# A minibinder against an Arsenophonus protein domain

An asparagine on one of the target's strands was the landmark of this site: in the starting model, a binder loop and the helix after it ran alongside that residue and hydrogen-bonded to it through their backbone. The target was the calcium-dependent cell adhesion molecule 1 membrane-binding domain-containing protein from Arsenophonus, or possibly one domain of it.

Target sequence: MSNNQEQLAIRFLNKTGDGFPYRAFIRVHGIDEAAYIDSDKDFVTVGKILDDNMQHVAHLVIYDRYNLVKFNTATYFEYNATENQIEVNSDTLPLELEFERVDGFRFNLLLKNDD

The binder was a 76-residue minibinder with three helices.

Starting sequence: HISEEEAYRIIREQKEVKKEIKRVMAEKGISEKRFKEIRKRAFDEALERAREEGREESPSLYLDQLRALLEELKAQ

All structures and outcomes described here came from computation, and none was measured in an experiment. Each mutant was made from the baseline, meaning the best design up to that point, and was compared with it.

## Helix 1 and the strand surface

Replacing binder isoleucine 11 with tyrosine was predicted to be strongly deleterious. Ile11, on helix 1, had rested against a patch formed by target Val57, Ala74, Thr75 and Tyr76. The mutant could not be placed reliably on the target, so its contacts were unknown. A plausible reading was that a patch suited to a compact aliphatic side chain had no room for a rigid ring tipped with a hydroxyl.

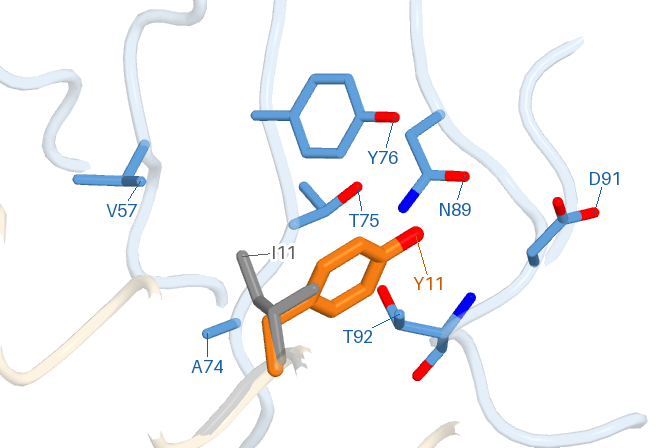
Isoleucine 11 (gray) to tyrosine (orange), overlaid on the earlier pose, with target residues including Val57, Ala74, Thr75 and Tyr76 in blue. In every panel, a dashed line is a polar contact in that particular model; only those that persist from model to model count as bonds in the text.

Isoleucine 11 to valine, together with lysine 36 to threonine, gave a predicted loss. Valine kept the branching of isoleucine but offered the patch one carbon less, while binder Lys36, on helix 2, had only grazed target Asp114 and Asp115. No dependable binding geometry emerged. Looser packing or the removal of a positive charge near the aspartates could each have been responsible.

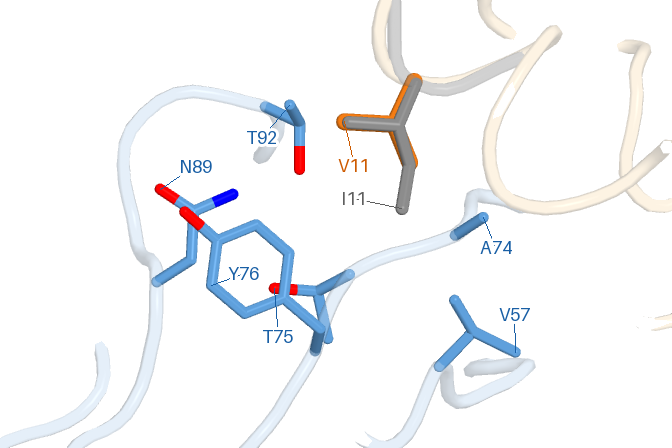
Isoleucine 11 to valine, overlaid on the earlier pose beside target Val57, Ala74, Thr75 and Tyr76.

## Beside target Thr92 and Asn72

Lysine 15 to leucine with serine 58 to histidine was computed to be favorable, and this mutant became the baseline. On helix 1, Lys15 had lain against target Thr92, whereas Leu15 reached Asp91 as well, perhaps by covering the nonpolar parts of both residues. In the binder loop, His58 made the same backbone hydrogen bond to target Asn72 as serine had. The visible change was at position 15, but neither replacement was tested alone, so the credit could not be assigned.

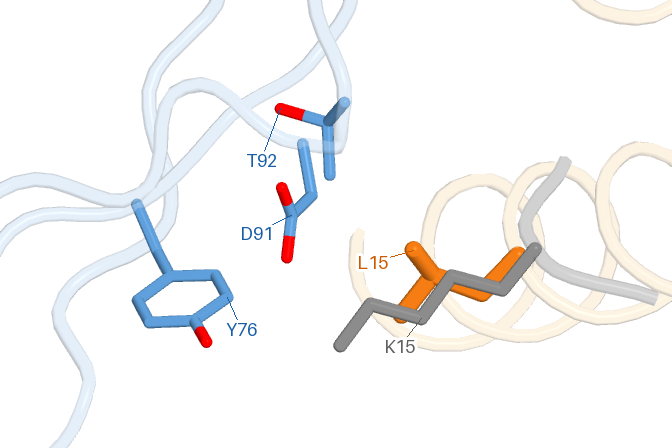
Lysine 15 to leucine, with target Tyr76, Asp91 and Thr92.

With histidine 58 to leucine, computed binding went down sharply. Binder His58 had bonded to target Asn72 through its backbone, which leucine could in principle also do, yet the model found no convincing placement for the mutant. The contacts did not explain this. Since serine and histidine were both accommodated, the loop may have needed a polar residue here to hold its shape.

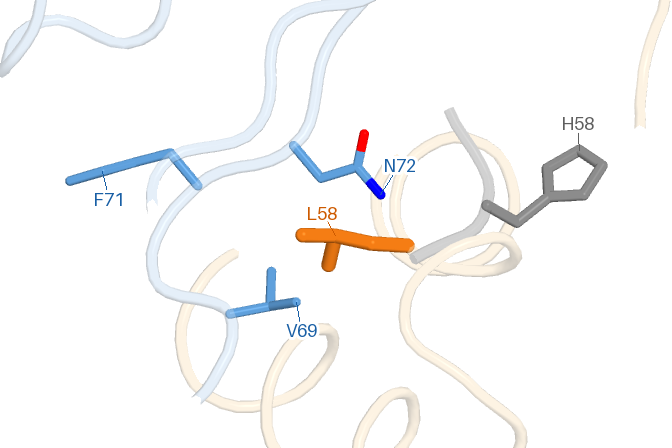
Histidine 58 to leucine, overlaid on the earlier pose near target Val69, Phe71 and Asn72.

Leucine 15 to methionine made the design less likely to bind, by the model. Where binder Leu15 had sat against target Asp91 and Thr92, methionine only brushed them. Both side chains are hydrophobic, so the difference probably lay in shape, with branched leucine filling the space better than a flexible, unbranched chain.

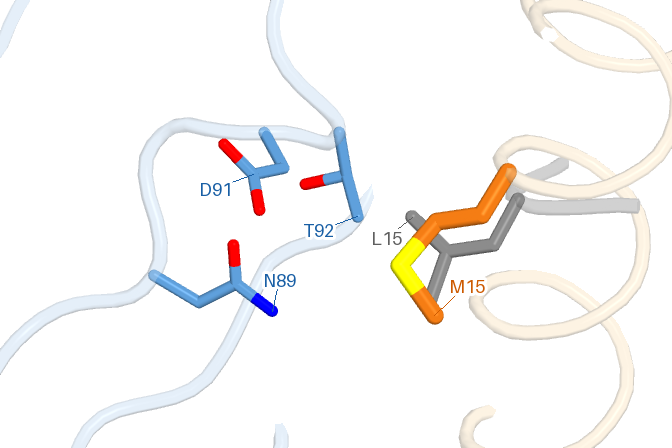
Leucine 15 to methionine, with target Asn89, Asp91 and Thr92.

## Around target Val69

Leucine 47 to aspartate brought a large predicted loss. Binder Leu47, on helix 2, had made only glancing contact with target Val69 and Lys70, and the mutant had no trustworthy bound arrangement. So marginal a contact hardly accounted for the result. Aspartate is a poor helix former and costly to bury, so it may have disturbed the binder's own structure.

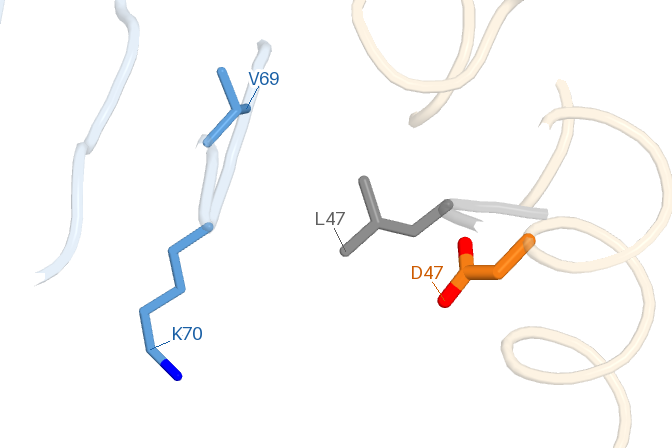
Leucine 47 to aspartate, beside target Val69 and Lys70.

Changing glutamate 56 to tryptophan was computed to be unfavorable. In the binder loop, Glu56 had leaned on target Val69 and made a backbone hydrogen bond to Asn72. Tryptophan kept the Val69 contact but lost that bond, and neighboring binder Glu57 lost its hydrogen bond to target Tyr63. Binder Gln14 gained one to the backbone of target Thr92, evidently without making up the difference. The bulky ring may have pulled the loop out of register with Asn72.

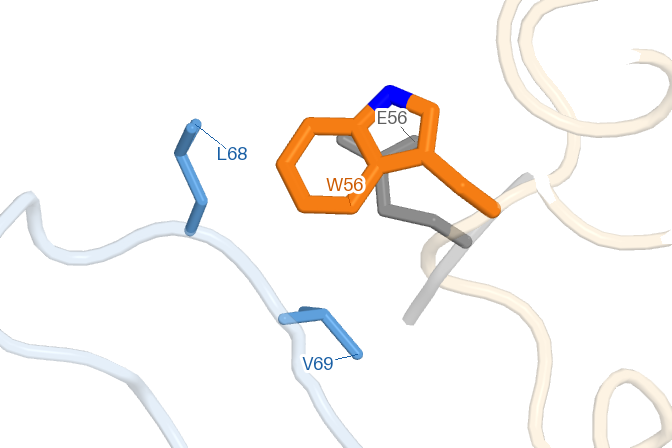
Glutamate 56 to tryptophan, with target Leu68 and Val69.

Glutamine 14 to lysine, paired with glutamate 57 to glutamine, was predicted to be highly deleterious. In the baseline, binder Gln14 hydrogen-bonded to target Thr73. Binder Glu57 lay against target Tyr63 and Val69, hydrogen-bonded to the tyrosine, and reached Asn72 through its backbone. The mutant's position on the target was uncertain. Lysine cannot accept a side-chain hydrogen bond as glutamine can, and an amide is a weaker acceptor than a carboxylate, so either replacement might have done the damage.

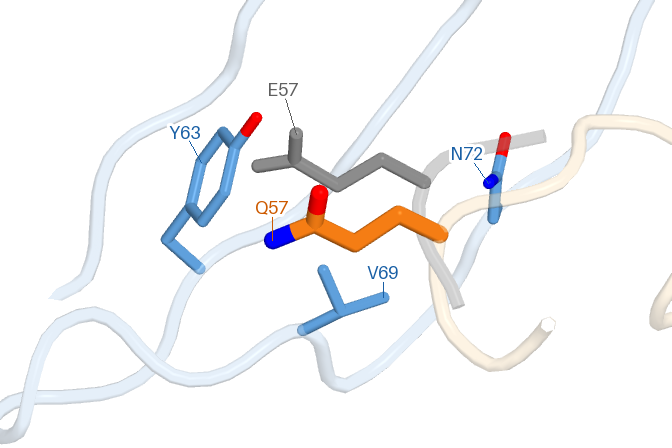
Glutamate 57 to glutamine, with target Tyr63, Val69 and Asn72.

## Along helix 1 and the binder loop

Leucine 15 to glutamate lowered computed binding. The leucine had been in contact with target Asp91 and Thr92, and with glutamate the model settled on no clear complex. A carboxylate next to Asp91 would be expected to repel it. Taken with the methionine mutant, this suggested that both charge and shape mattered at binder position 15.

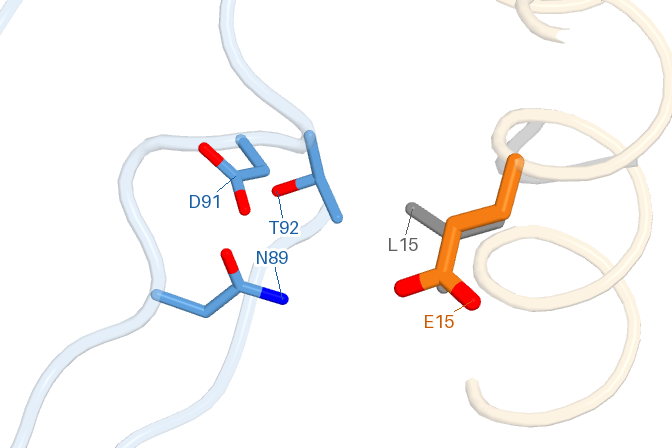
Leucine 15 to glutamate, near target Asn89, Asp91 and Thr92.

For glutamate 4 to leucine, the result was a predicted loss. Binder Glu4, near the start of helix 1, had touched target His29 and hydrogen-bonded to it. Leucine stayed against His29 and added contact with target Val57, but could not make the bond. Farther away, the salt bridge between binder Arg39 and target Glu96 disappeared. The extra nonpolar contact apparently did not repay the polar interactions given up.

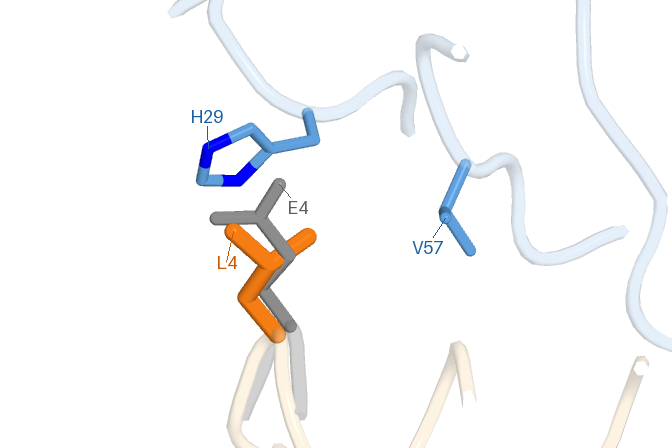
Glutamate 4 to leucine, with target His29 and Val57.

Glutamate 57 to tyrosine plus histidine 58 to leucine left the design far less likely to bind, by the model. Both original binder residues had made backbone bonds to target Asn72, and Glu57 had also engaged Tyr63 and Val69. No reliable structure showed what became of these contacts. Leucine at position 58 had already caused a large predicted loss alone, so this mutant revealed little about the tyrosine.

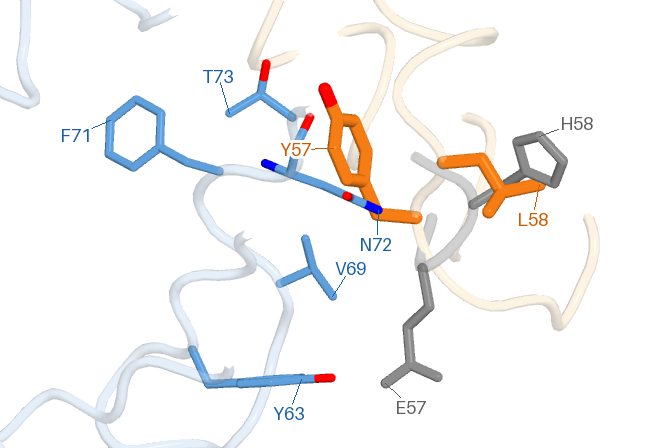
Glutamate 57 to tyrosine and histidine 58 to leucine, overlaid on the earlier pose with target Tyr63, Val69, Phe71, Asn72 and Thr73.

Tyrosine 8 to glutamate was predicted to be deleterious. Binder Tyr8 had spread over target Gln55 and Val57 and hydrogen-bonded to the Gln55 backbone. Glutamate retained only the Val57 contact, and binder Leu15 also lost touch with target Asp91. Tyrosine probably suited this spot because it combined a broad packing surface with a hydroxyl able to donate a hydrogen bond, and glutamate had neither.

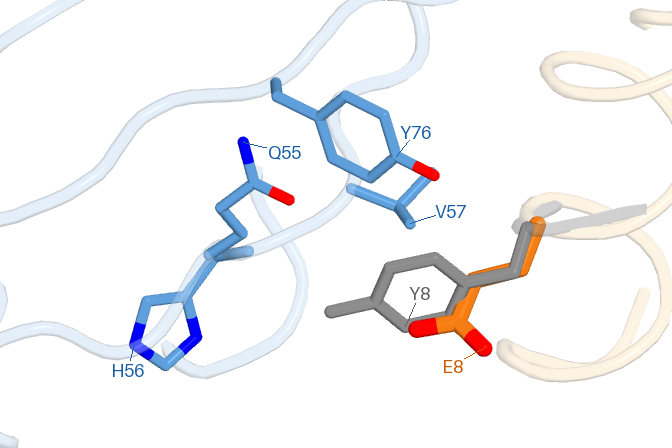
Tyrosine 8 to glutamate, with target Gln55, His56, Val57 and Tyr76.

When glutamate 4 to leucine was combined with lysine 18 to arginine, computed binding went down. Binder Glu4 had bonded to target His29, and Lys18 to the backbone of target Asp91 and Leu93, but the mutant could not be positioned with confidence. Arginine's flat guanidinium group might have fitted those carbonyls less well than lysine's compact amine. However, Leu4 had been unfavorable alone, so the effect of arginine remained unresolved.

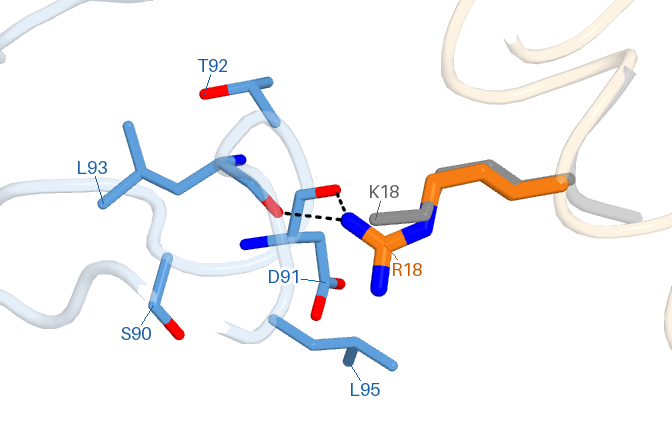
Lysine 18 to arginine, with target Ser90, Asp91, Thr92, Leu93 and Leu95.

Glutamate 4 to arginine produced a large predicted gain and was carried into the baseline. Binder Arg4 gave up the hydrogen bond and contact with target His29 and lay against Met54 instead. Its long side chain may have reached a surface that neither glutamate nor leucine had engaged, and its positive charge may have suited a target that was acidic overall. Since both leucine and arginine lost the His29 bond, with opposite outcomes, that bond was evidently dispensable.

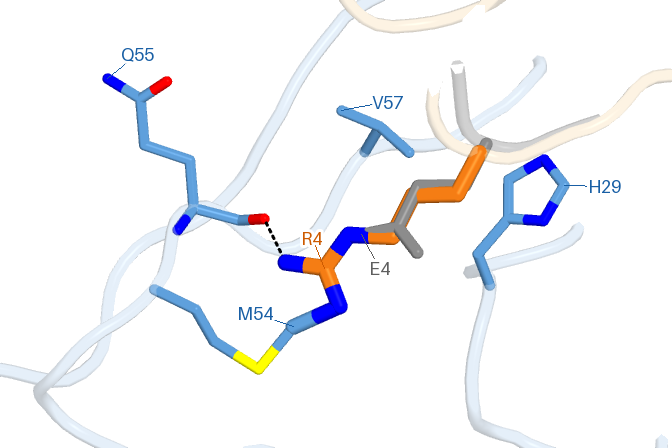
Glutamate 4 to arginine, with target His29, Met54, Gln55 and Val57.

## Charged side chains of helices 1 and 2

Arginine 4 to serine with lysine 36 to glutamate was computed to be very unfavorable. In the new baseline, binder Arg4 rested on target Met54, and Lys36 hydrogen-bonded to the backbone of target Asp114. The mutant yielded no credible bound structure. Serine was probably too short to reach Met54, and glutamate put a negative charge near the target's acidic end, but this pair could not separate the two effects.

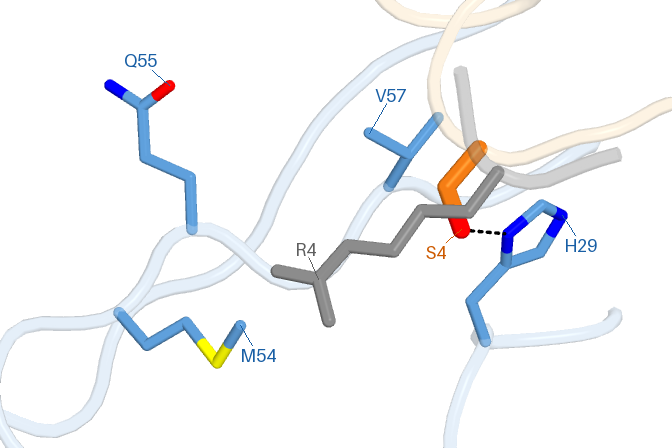
Arginine 4 to serine, overlaid on the earlier pose with target His29, Met54, Gln55 and Val57.

Arginine 51 to aspartate sent computed binding steeply down. From helix 2, binder Arg51 had hydrogen-bonded to the backbone of target Val69, and after the replacement the binder's placement was uncertain. Backbone carbonyls need a donor, and aspartate offered neither a donor nor arginine's reach. The charge reversal may also have unsettled the nearby acidic loop of the binder.

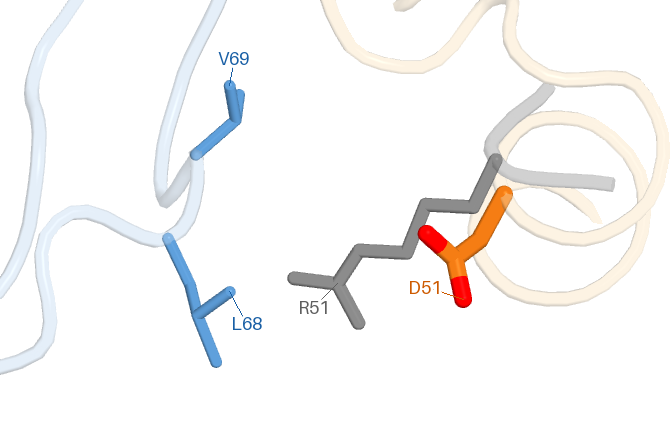
Arginine 51 to aspartate, beside target Leu68 and Val69.

Lysine 36 to glutamate, this time alone, gave a large predicted loss. The hydrogen bond from binder Lys36 to the backbone of target Asp114 vanished, and glutamate formed no lasting contact with the target. Repulsion from Asp114 and Asp115 was a likely cause. This replacement could therefore have accounted for the loss in the mutant that also carried Ser4, leaving the cost of serine unknown.

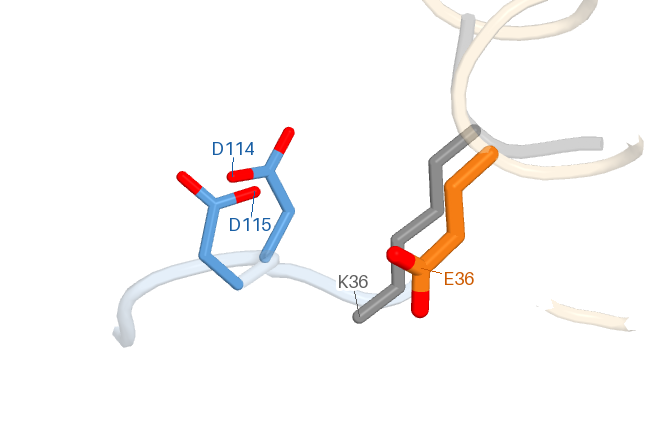
Lysine 36 to glutamate, with target Asp114 and Asp115.

## The target's strand patch and Val69 loop

Isoleucine 11 to alanine was predicted to be severely deleterious. Binder Ala11 lost target Val57 and Thr75 and only skimmed Ala74, Tyr76 and Thr92. The effects spread: binder Ile10 left target Ala74, and binder Arg39 lost both its contact with Leu95 and its salt bridge to Glu96. With tyrosine apparently too large and alanine too small, isoleucine seemed to fill the patch in a way that helped seat the rest of the binder.

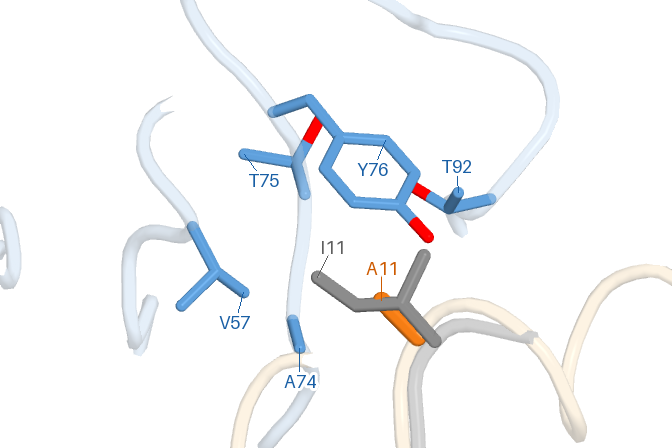
Isoleucine 11 to alanine, with target Val57, Ala74, Thr75, Tyr76 and Thr92.

Glutamate 56 to aspartate made the design much more likely to bind, by the model, and this mutant became the baseline. Binder Asp56 kept both the contact with target Val69 and the backbone bond to Asn72, while binder Glu57 lost its hydrogen bond to target Tyr63. These contacts did not explain the gain. Aspartate often stabilizes turns, so it may have steadied the loop. The Tyr63 bond had also vanished with tryptophan, which made the Asn72 bond the more telling difference between those mutants.

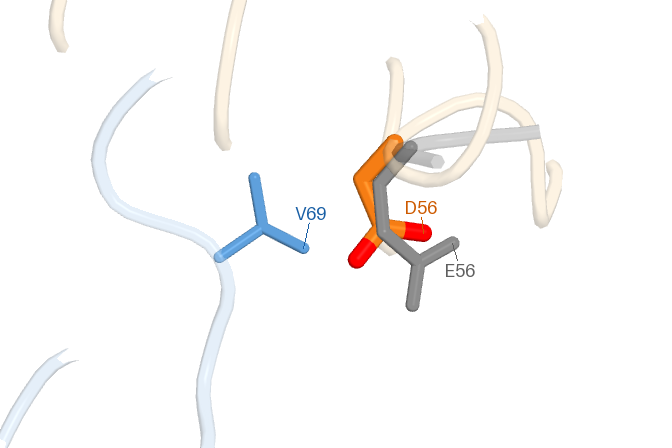
Glutamate 56 to aspartate, beside target Val69.

## The interface as a whole

The best design carried glutamate 4 to arginine, lysine 15 to leucine, glutamate 56 to aspartate and serine 58 to histidine. It represented a large predicted gain over the start, and its interface was modelled with confidence.

Final sequence: HISREEAYRIIREQLEVKKEIKRVMAEKGISEKRFKEIRKRAFDEALERAREEGRDEHPSLYLDQLRALLEELKAQ

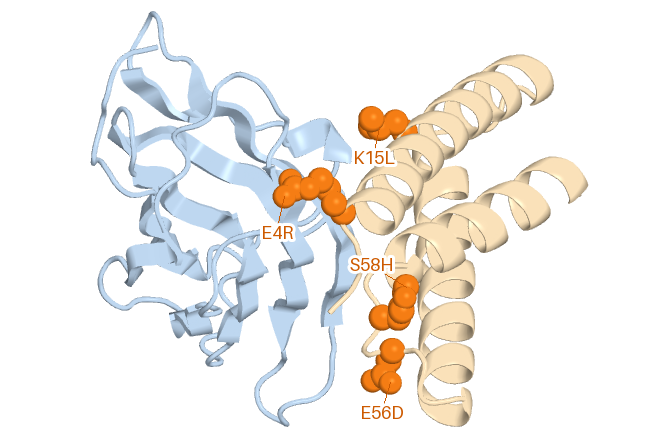
The final complex, with the target in pale blue, the binder in pale orange and the side chains that differ from the start as orange spheres.

On helix 1, the predictions favored isoleucine at position 11, fitted against target Val57, Ala74, Thr75 and Tyr76. Around it they preferred tyrosine at 8 for target Gln55 and Val57, leucine at 15 beside Asp91, and a long, positive arginine at 4, which in the final model touched His29, Met54 and Val57. Binder Gln14 and Lys18 supplied hydrogen bonds to the target backbone, although neither was replaced alone.

On helix 2, the models favored positive hydrogen-bond donors, with Lys36 near the target's terminal aspartates and Arg51 at the Val69 backbone, along with leucine at 47. Binder Arg39, never varied, formed salt bridges to target Glu96 and Asp114. The loop did best with a short acidic residue at 56 and a polar one at 58, its backbone bonded to target Asn72. Binder Tyr62, also untested, continued that backbone pairing and lay against target Thr73, Leu93 and Pro94.

The predictions disfavored a much larger or smaller side chain at binder position 11, acidic residues at 8, 15, 36, 47 or 51, leucine at 4 or 58, methionine at 15 and tryptophan at 56.